Reshaping a minibinder against an acyl carrier protein

The binder covered a partly helical, partly looped surface of an acyl carrier protein from unclassified Gammaproteobacteria. Exposed methionine and leucine side chains lay among acidic ones there, beside a loop bearing an arginine.

Target sequence: MEAKLFERVKKLLAERFAIDPARIHLQTHIQKELNFDSMDALDLLLAVNEEFSIRVPEQALENINTVSDIVDAIASGTARGVHF

Starting binder, a three-helix design of 91 residues: SLYEEVREILDYYKQILPLLFEIVARKVSPGDIERVAREKFEDLVRAARRFVEVFLAANGEEEPSEEIEELVEEYLREFERMLEEFLEENQ

Backbone model:
């Protein structure tokens, strides 16, 4: 399950944010290595919510540092209508 | 109920709007604020509508009830009022 989620997140990052897939790993730091600012983080939140039909908490924007954090947020939010 | 769950979905996006506007006001040059705010607002509305659509389809409601349609339209009007308020404050 995590590997399937990672591949979908990787595809989303590559396609929506024009990031070379070879740079995308679970440990990749989104702000430091992919140069996301707060606007990019909001765009990513909206894209993830749309792609995975979940409601990632807005507070997660402060706590998402790596790609694995995104995958974890998706995994915890995959129950329909439930976040947290 | 489906109605209450759709309301919770829409409330979630309503909570994001102030954050969206704060980011635009902080990061965008004054001459571009209206254009960028409207662009990001459209993105948010599209995400909200898609989430509701997918949720309802997963629950066998491809054609939403009149009650749910009215709820969605009520929230979209409120979202628009919030956008117009932001634009007035940042003229």
């Amino acid at each position: 399950m995590e590997a399937k989620l990672f591949e979908r997140v990787k595809k989303l990052l590559a396609e929506r944010f024009a990031i070379d897939p070879a740079r995308i790993h679970l440990q990749t730091h989104i702000q430091k290595e992919l140069n996301f600012d707060s606007m990019d983080a909001l765009d990513l939140l909206l894209a993830v919510n749309e792609e995975f039909s979940i409601r990632v908490p807005e507070q997660a924007l402060e706590n998402i540092n790596t790609v694995s954090d995104i995958v974890d947020a998706i995994a915890s939010g995959t129950a329909r209508g439930v976040h947290f | 109920s489906l109605y209450e769950e759709v309301r919770e979905i829409l409330d979630y996006y309503k909570q994001i709007l102030p954050l969206l506007f704060e980011i635009v006001a902080r990061k965008v040059s004054p001459g571009d604020i209206e254009r960028v705010a409207r662009e990001k607002f459209e993105d948010l509305v599209r995400a909200a509508r898609r989430f509701v659509e997918v949720f309802l389809a997963a629950n066998g409601e491809e054609e939403p009830s009149e009650e749910i349609e009215e709820l969605v339209e009520e929230y979209l009007r409120e979202f628009e009022r919030m956008l117009e308020e932001f634009l007035e404050e940042n003229q």

Helix 1 of the binder ran from target R55 across L42 to S38, and helix 2 lay alongside it. Every structure here was modelled, and each effect on binding came from calculation rather than experiment. Each step mutated the parent sequence, the best binder up to that point.

The first step made K40G and R50K in helix 2. K40 had rested on target M39 and formed a salt bridge with target D43, while R50 had paired with target E50. Predicted affinity fell sharply, and no reliable complex emerged. Glycine removes the side chain and destabilizes helices, making it the likelier culprit, though the mutations were not separated.

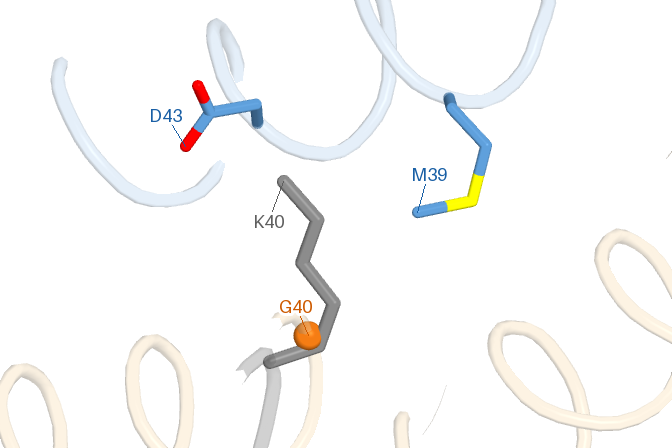
K40G beside target M39 and D43, with the old side chain gray, the new one orange and target residues blue. In every panel, a dashed line is a polar contact in that particular model; a bond that most other predictions lack is treated as absent in the text.

Next came I16L in helix 1 and V54A in helix 2. I16 had grazed target L42, L45 and E58, and V54 had brushed target S53. The design ranked far higher and became the parent sequence. L16 lightly touched target L45, L46 and E58, A54 had no lasting contact, and binder L19 settled against target E58. Both new residues favor helices more than their beta-branched predecessors, which may explain more than these modest contacts do.

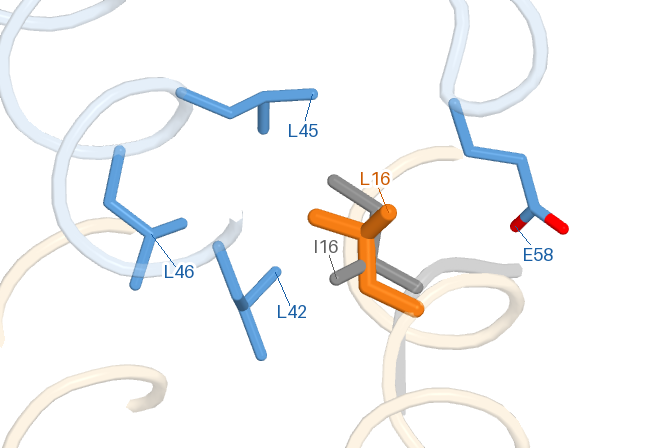
I16L with target L42, L45, L46 and E58.

Step three combined Q15D and I23M in helix 1, where Q15 had skimmed target E58 and I23 had nestled against target S38, M39 and L42. Predicted affinity fell, so neither was kept. M23 retained the same partners, but binder L19 left target E58. Placing aspartate near that glutamate may have caused repulsion.

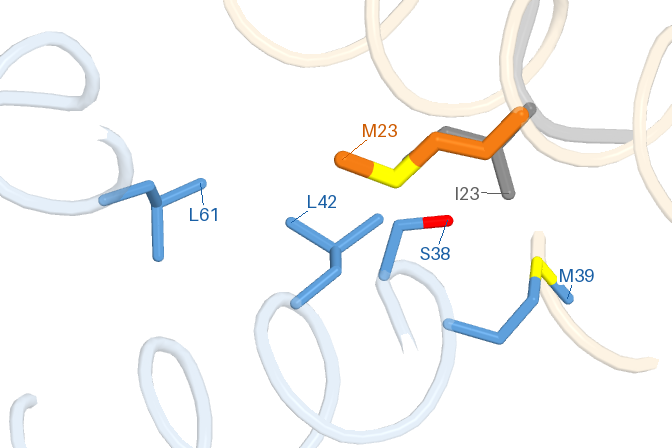
I23M with target S38, M39, L42 and L61.

L19I was then paired with F79W. L19 had leaned on target E58, whereas F79, in helix 3, had no regular target contact. This variant ranked higher, and both mutations were carried forward. I19 reached target L61 as well as E58, and binder Q15 gained a hydrogen bond to E58. The added hydrophobic contact plausibly helped, although W79, still off the interface, could have acted through the fold.

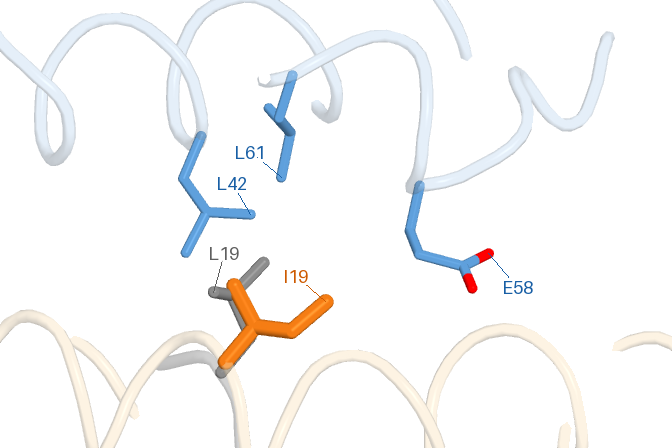
L19I with target L42, E58 and L61.

The fifth step introduced Y13R in helix 1, with V36I and A58P in helix 2. Y13 had covered target L46, V36 had grazed target M39, and A58 had sat against target F84. A steep fall in predicted affinity left the parent sequence in place, and the variant had no dependable docking. Proline may have disrupted the helix, and arginine was probably a poor partner for leucine.

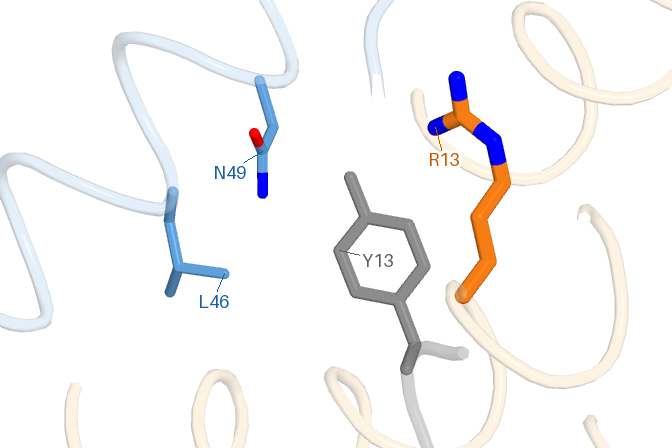
Y13R with target L46 and N49.

Q15F and F51Y followed. Q15 had hydrogen-bonded to target E58, and F51, in helix 2, had lain across target N49, S53, I54, R55 and F84. The pair ranked far lower and was dropped. F15 found no stable partner, and Y51 gained a hydrogen bond to target R55 but lost N49. Binder I19 also slipped off target L61 and binder A54 off target F84, suggesting that the new bond came with poorer overall seating.

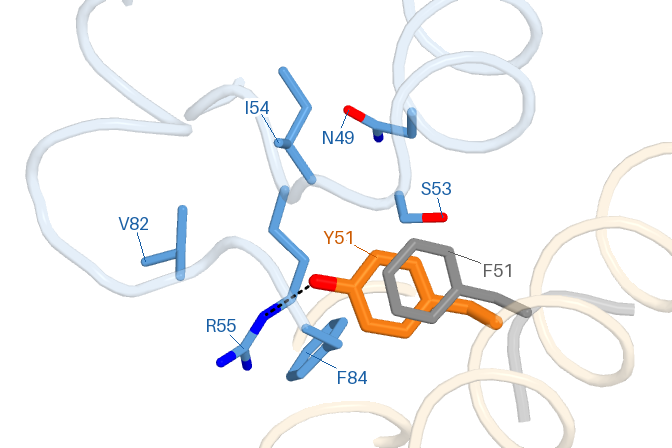
F51Y with target N49, S53, I54, R55, V82 and F84.

Step seven made E5R and K27R at opposite ends of helix 1. E5 had no persistent target contact, while K27 had formed a salt bridge with target D37. Predicted affinity declined, and both were set aside. R5 merely brushed target F84, and R27 only skimmed target D37 and S38. Binder R26 lost its hydrogen bond to target S38 and binder I19 its contact with target L61, so the helix may have shifted.

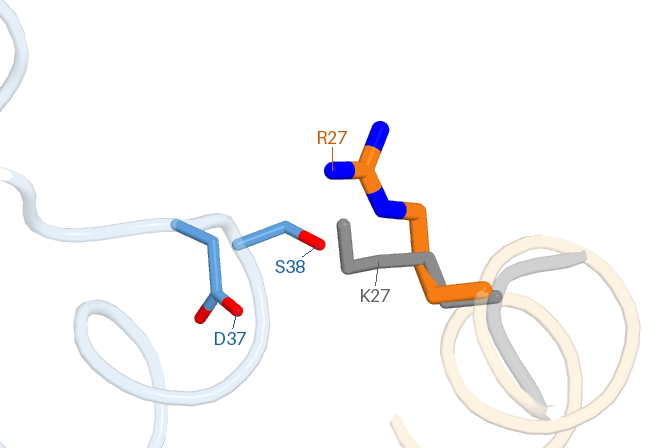
K27R with target D37 and S38.

I9D and I23L came next, both in helix 1. I9 had pressed against target R55, and I23 against target S38, M39 and L42. The result ranked far below the parent sequence and was discarded. D9 formed a salt bridge with R55 and L23 kept its neighbors, but binder Y13, R26 and K27 lost interactions with target L46, S38 and D37, respectively. Leucine's different branching may have unsettled the helix.

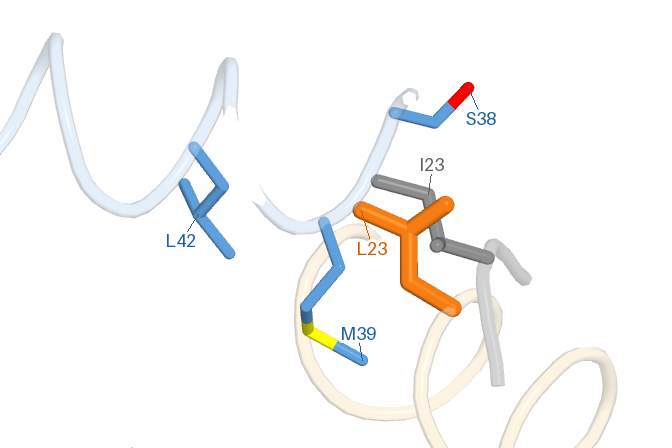
I23L with target S38, M39 and L42.

The ninth step brought together E8R, I9V and Q15Y. E8 had lightly touched target R55, I9 had rested on it, and Q15 had bonded to target E58. Predicted affinity dropped a long way, and none was retained. R8 and V9 stayed near R55, while Y15 made no lasting contact. Arginine beside arginine may have been unfavorable, and both aromatics tried at position 15 had now accompanied large losses.

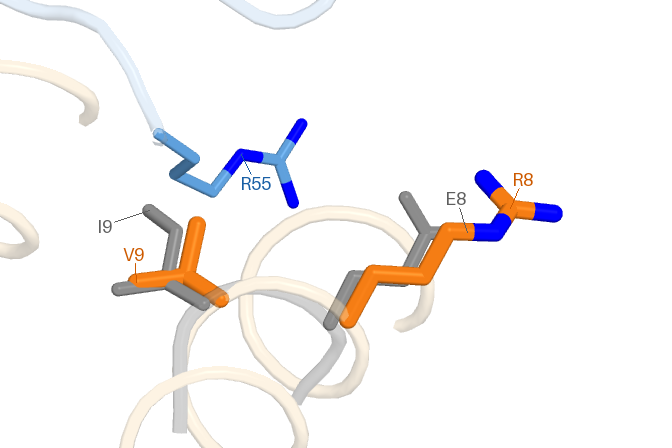
I9V and E8R with target R55.

Y13E, I23L and K40F then replaced residues that had touched target L46, the S38/M39/L42 patch, and M39 and D43, respectively. This design ranked far lower, gave no trustworthy binding mode and was dropped. It put a charge against a leucine and removed one beside an aspartate, and either could have hurt.

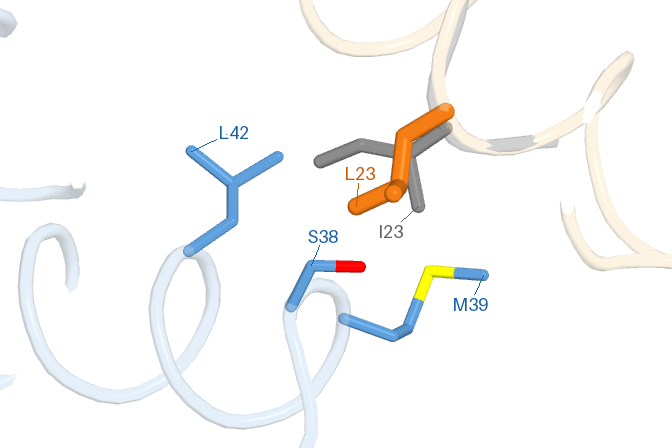
I23L with target S38, M39 and L42, the variant superimposed on the earlier design's pose.

Step eleven combined I9D, K40R and A54L. I9 had contacted target R55, K40 target M39 and D43, and A54 target F84. Predicted affinity was essentially unchanged, and the parent sequence stayed. Binder D9 and E8 both formed salt bridges with R55. R40 kept M39 without the bridge to D43, and L54 left F84 to graze target E50. Gains and losses may have cancelled. Since I9D was tolerated here, I23L looked the likelier liability in step eight.

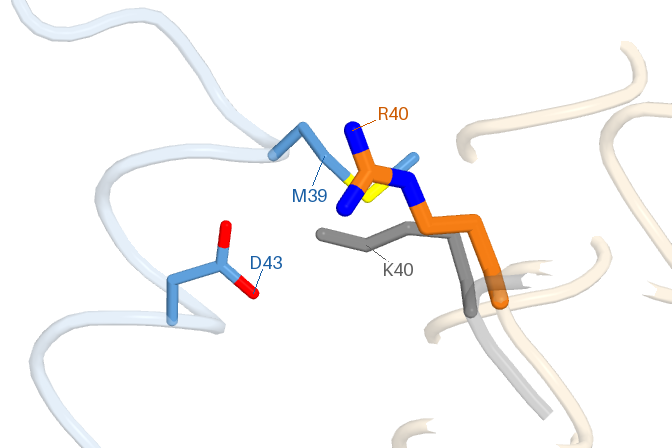
K40R with target M39 and D43.

E8R returned alongside R26V and K40S. E8 had brushed target R55, R26 had hydrogen-bonded to target S38, and K40 had spanned target M39 and D43. The variant ranked much lower and was not kept. R8 still grazed R55, V26 lost contact, and S40 scarcely reached M39. The shorter side chains probably loosened the binder's hold around S38 and M39.

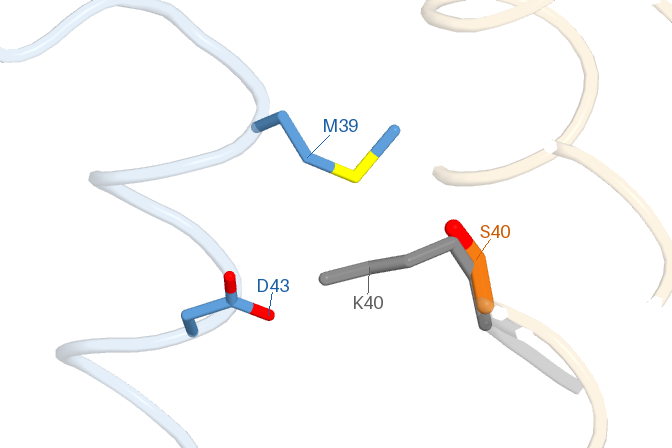
K40S with target M39 and D43.

Step thirteen made I9L and Y12F in helix 1. I9 had lain on target R55. Y12 had rested against target N49, R55 and V56, hydrogen-bonding to N49 and the V56 backbone. Predicted affinity fell heavily, so the parent sequence stood. L9 still met R55, and F12 still met R55 and V56, but the tyrosine's hydrogen bonds were gone. Its hydroxyl had probably helped position the helix, as contacts with target E58, L61 and S38 also disappeared, though I9L may have contributed.

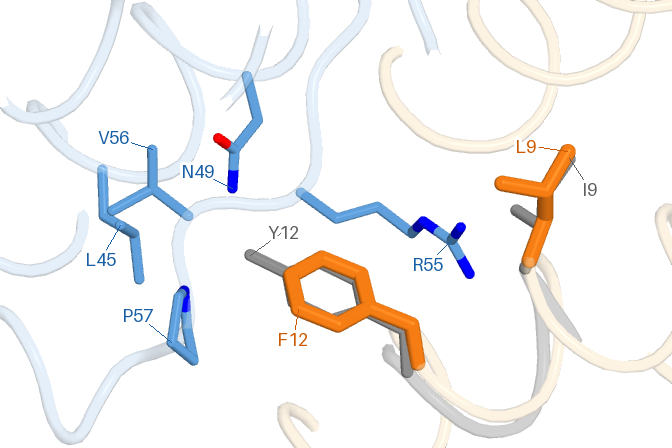
Y12F and I9L with target L45, N49, R55, V56 and P57.

Y12N, L20I and I23S followed along the same helix. Y12 had engaged target N49, R55 and V56, L20 had covered target L42, and I23 had met target S38, M39 and L42. The design ranked far lower, with no credible docked structure, and was discarded. Asparagine likely lacked tyrosine's reach, and serine offered little to the hydrophobic patch.

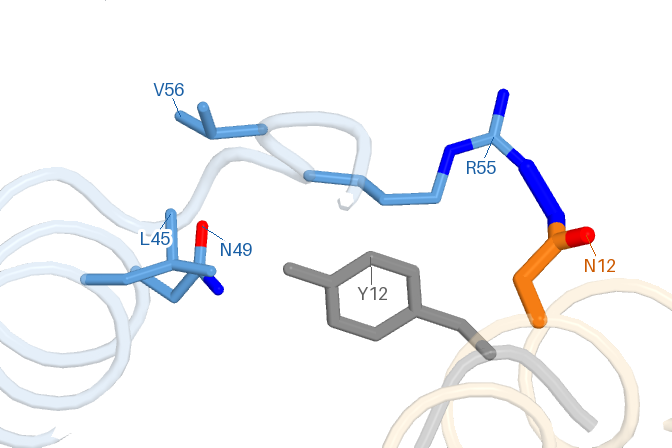
Y12N with target L45, N49, R55 and V56.

Step fifteen made Q15G, K27D and V72I. Q15 had bonded to target E58, K27 had paired with target D37, and V72, in helix 3, had no consistent target contact. Predicted affinity rose, and all three entered the parent sequence. G15 and I72 had no stable target partner, D27 only grazed target S38, and binder L20 gained contact with target M39. That closer packing may have helped, but the contacts did not readily explain a gain that sacrificed two polar interactions.

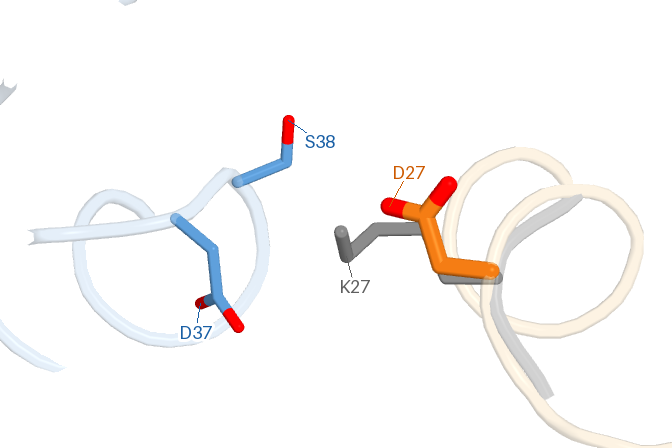
K27D with target D37 and S38.

R26W, V36F and K40Q were then made together. R26 had hydrogen-bonded to target S38, V36 had skimmed target M39, and K40 had touched target M39 and D43. This variant ranked lower and was not adopted. Neither aromatic found a lasting partner, and Q40 kept only M39. Losing the hydrogen bond and the positive charge near D43 was a plausible cause.

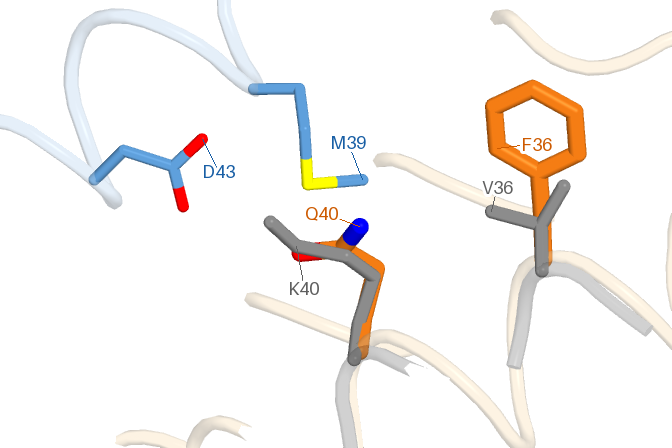
K40Q and V36F with target M39 and D43.

The best design came from step fifteen and carried Q15G, I16L, L19I, K27D, V54A, V72I and F79W. It ranked far above the start, with a confidently predicted interface.

Final binder: SLYEEVREILDYYKGLLPILFEIVARDVSPGDIERVAREKFEDLVRAARRFVEAFLAANGEEEPSEEIEELIEEYLREWERMLEEFLEENQ

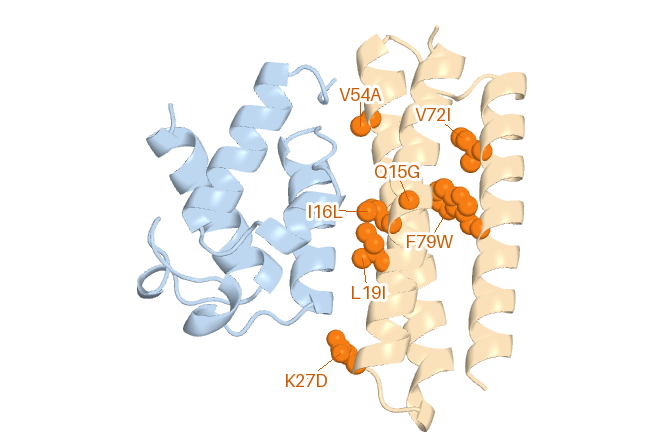
The final complex, with the target pale blue, the binder pale orange and side chains that differ from the start as orange spheres.

The predictions favored a hydrophobic helix face over target M39, L42, L45 and L46, supplied by binder Y13, L16, L20 and I23, with I19 against target E58. Binder position 12 appeared to need tyrosine, whose ring and hydroxyl engaged target N49, R55 and V56. Binder F51 covered the adjoining loop and joined A54, F55 and A58 around target F84. At the edges, the favored designs kept R26 for target S38, R50 for target E50 and K40 near target D43, where arginine also seemed tolerable.

Because mutations always came in groups, individual preferences remained inferences. The predictions argued against charges at binder position 13, aromatics or aspartate at 15, neutral residues at 40, replacing I23, and proline in helix 2. Extra hydrogen bonds and salt bridges did not reliably raise predicted affinity, and preserving the hydrophobic fit and the Y12 anchor appeared to matter more.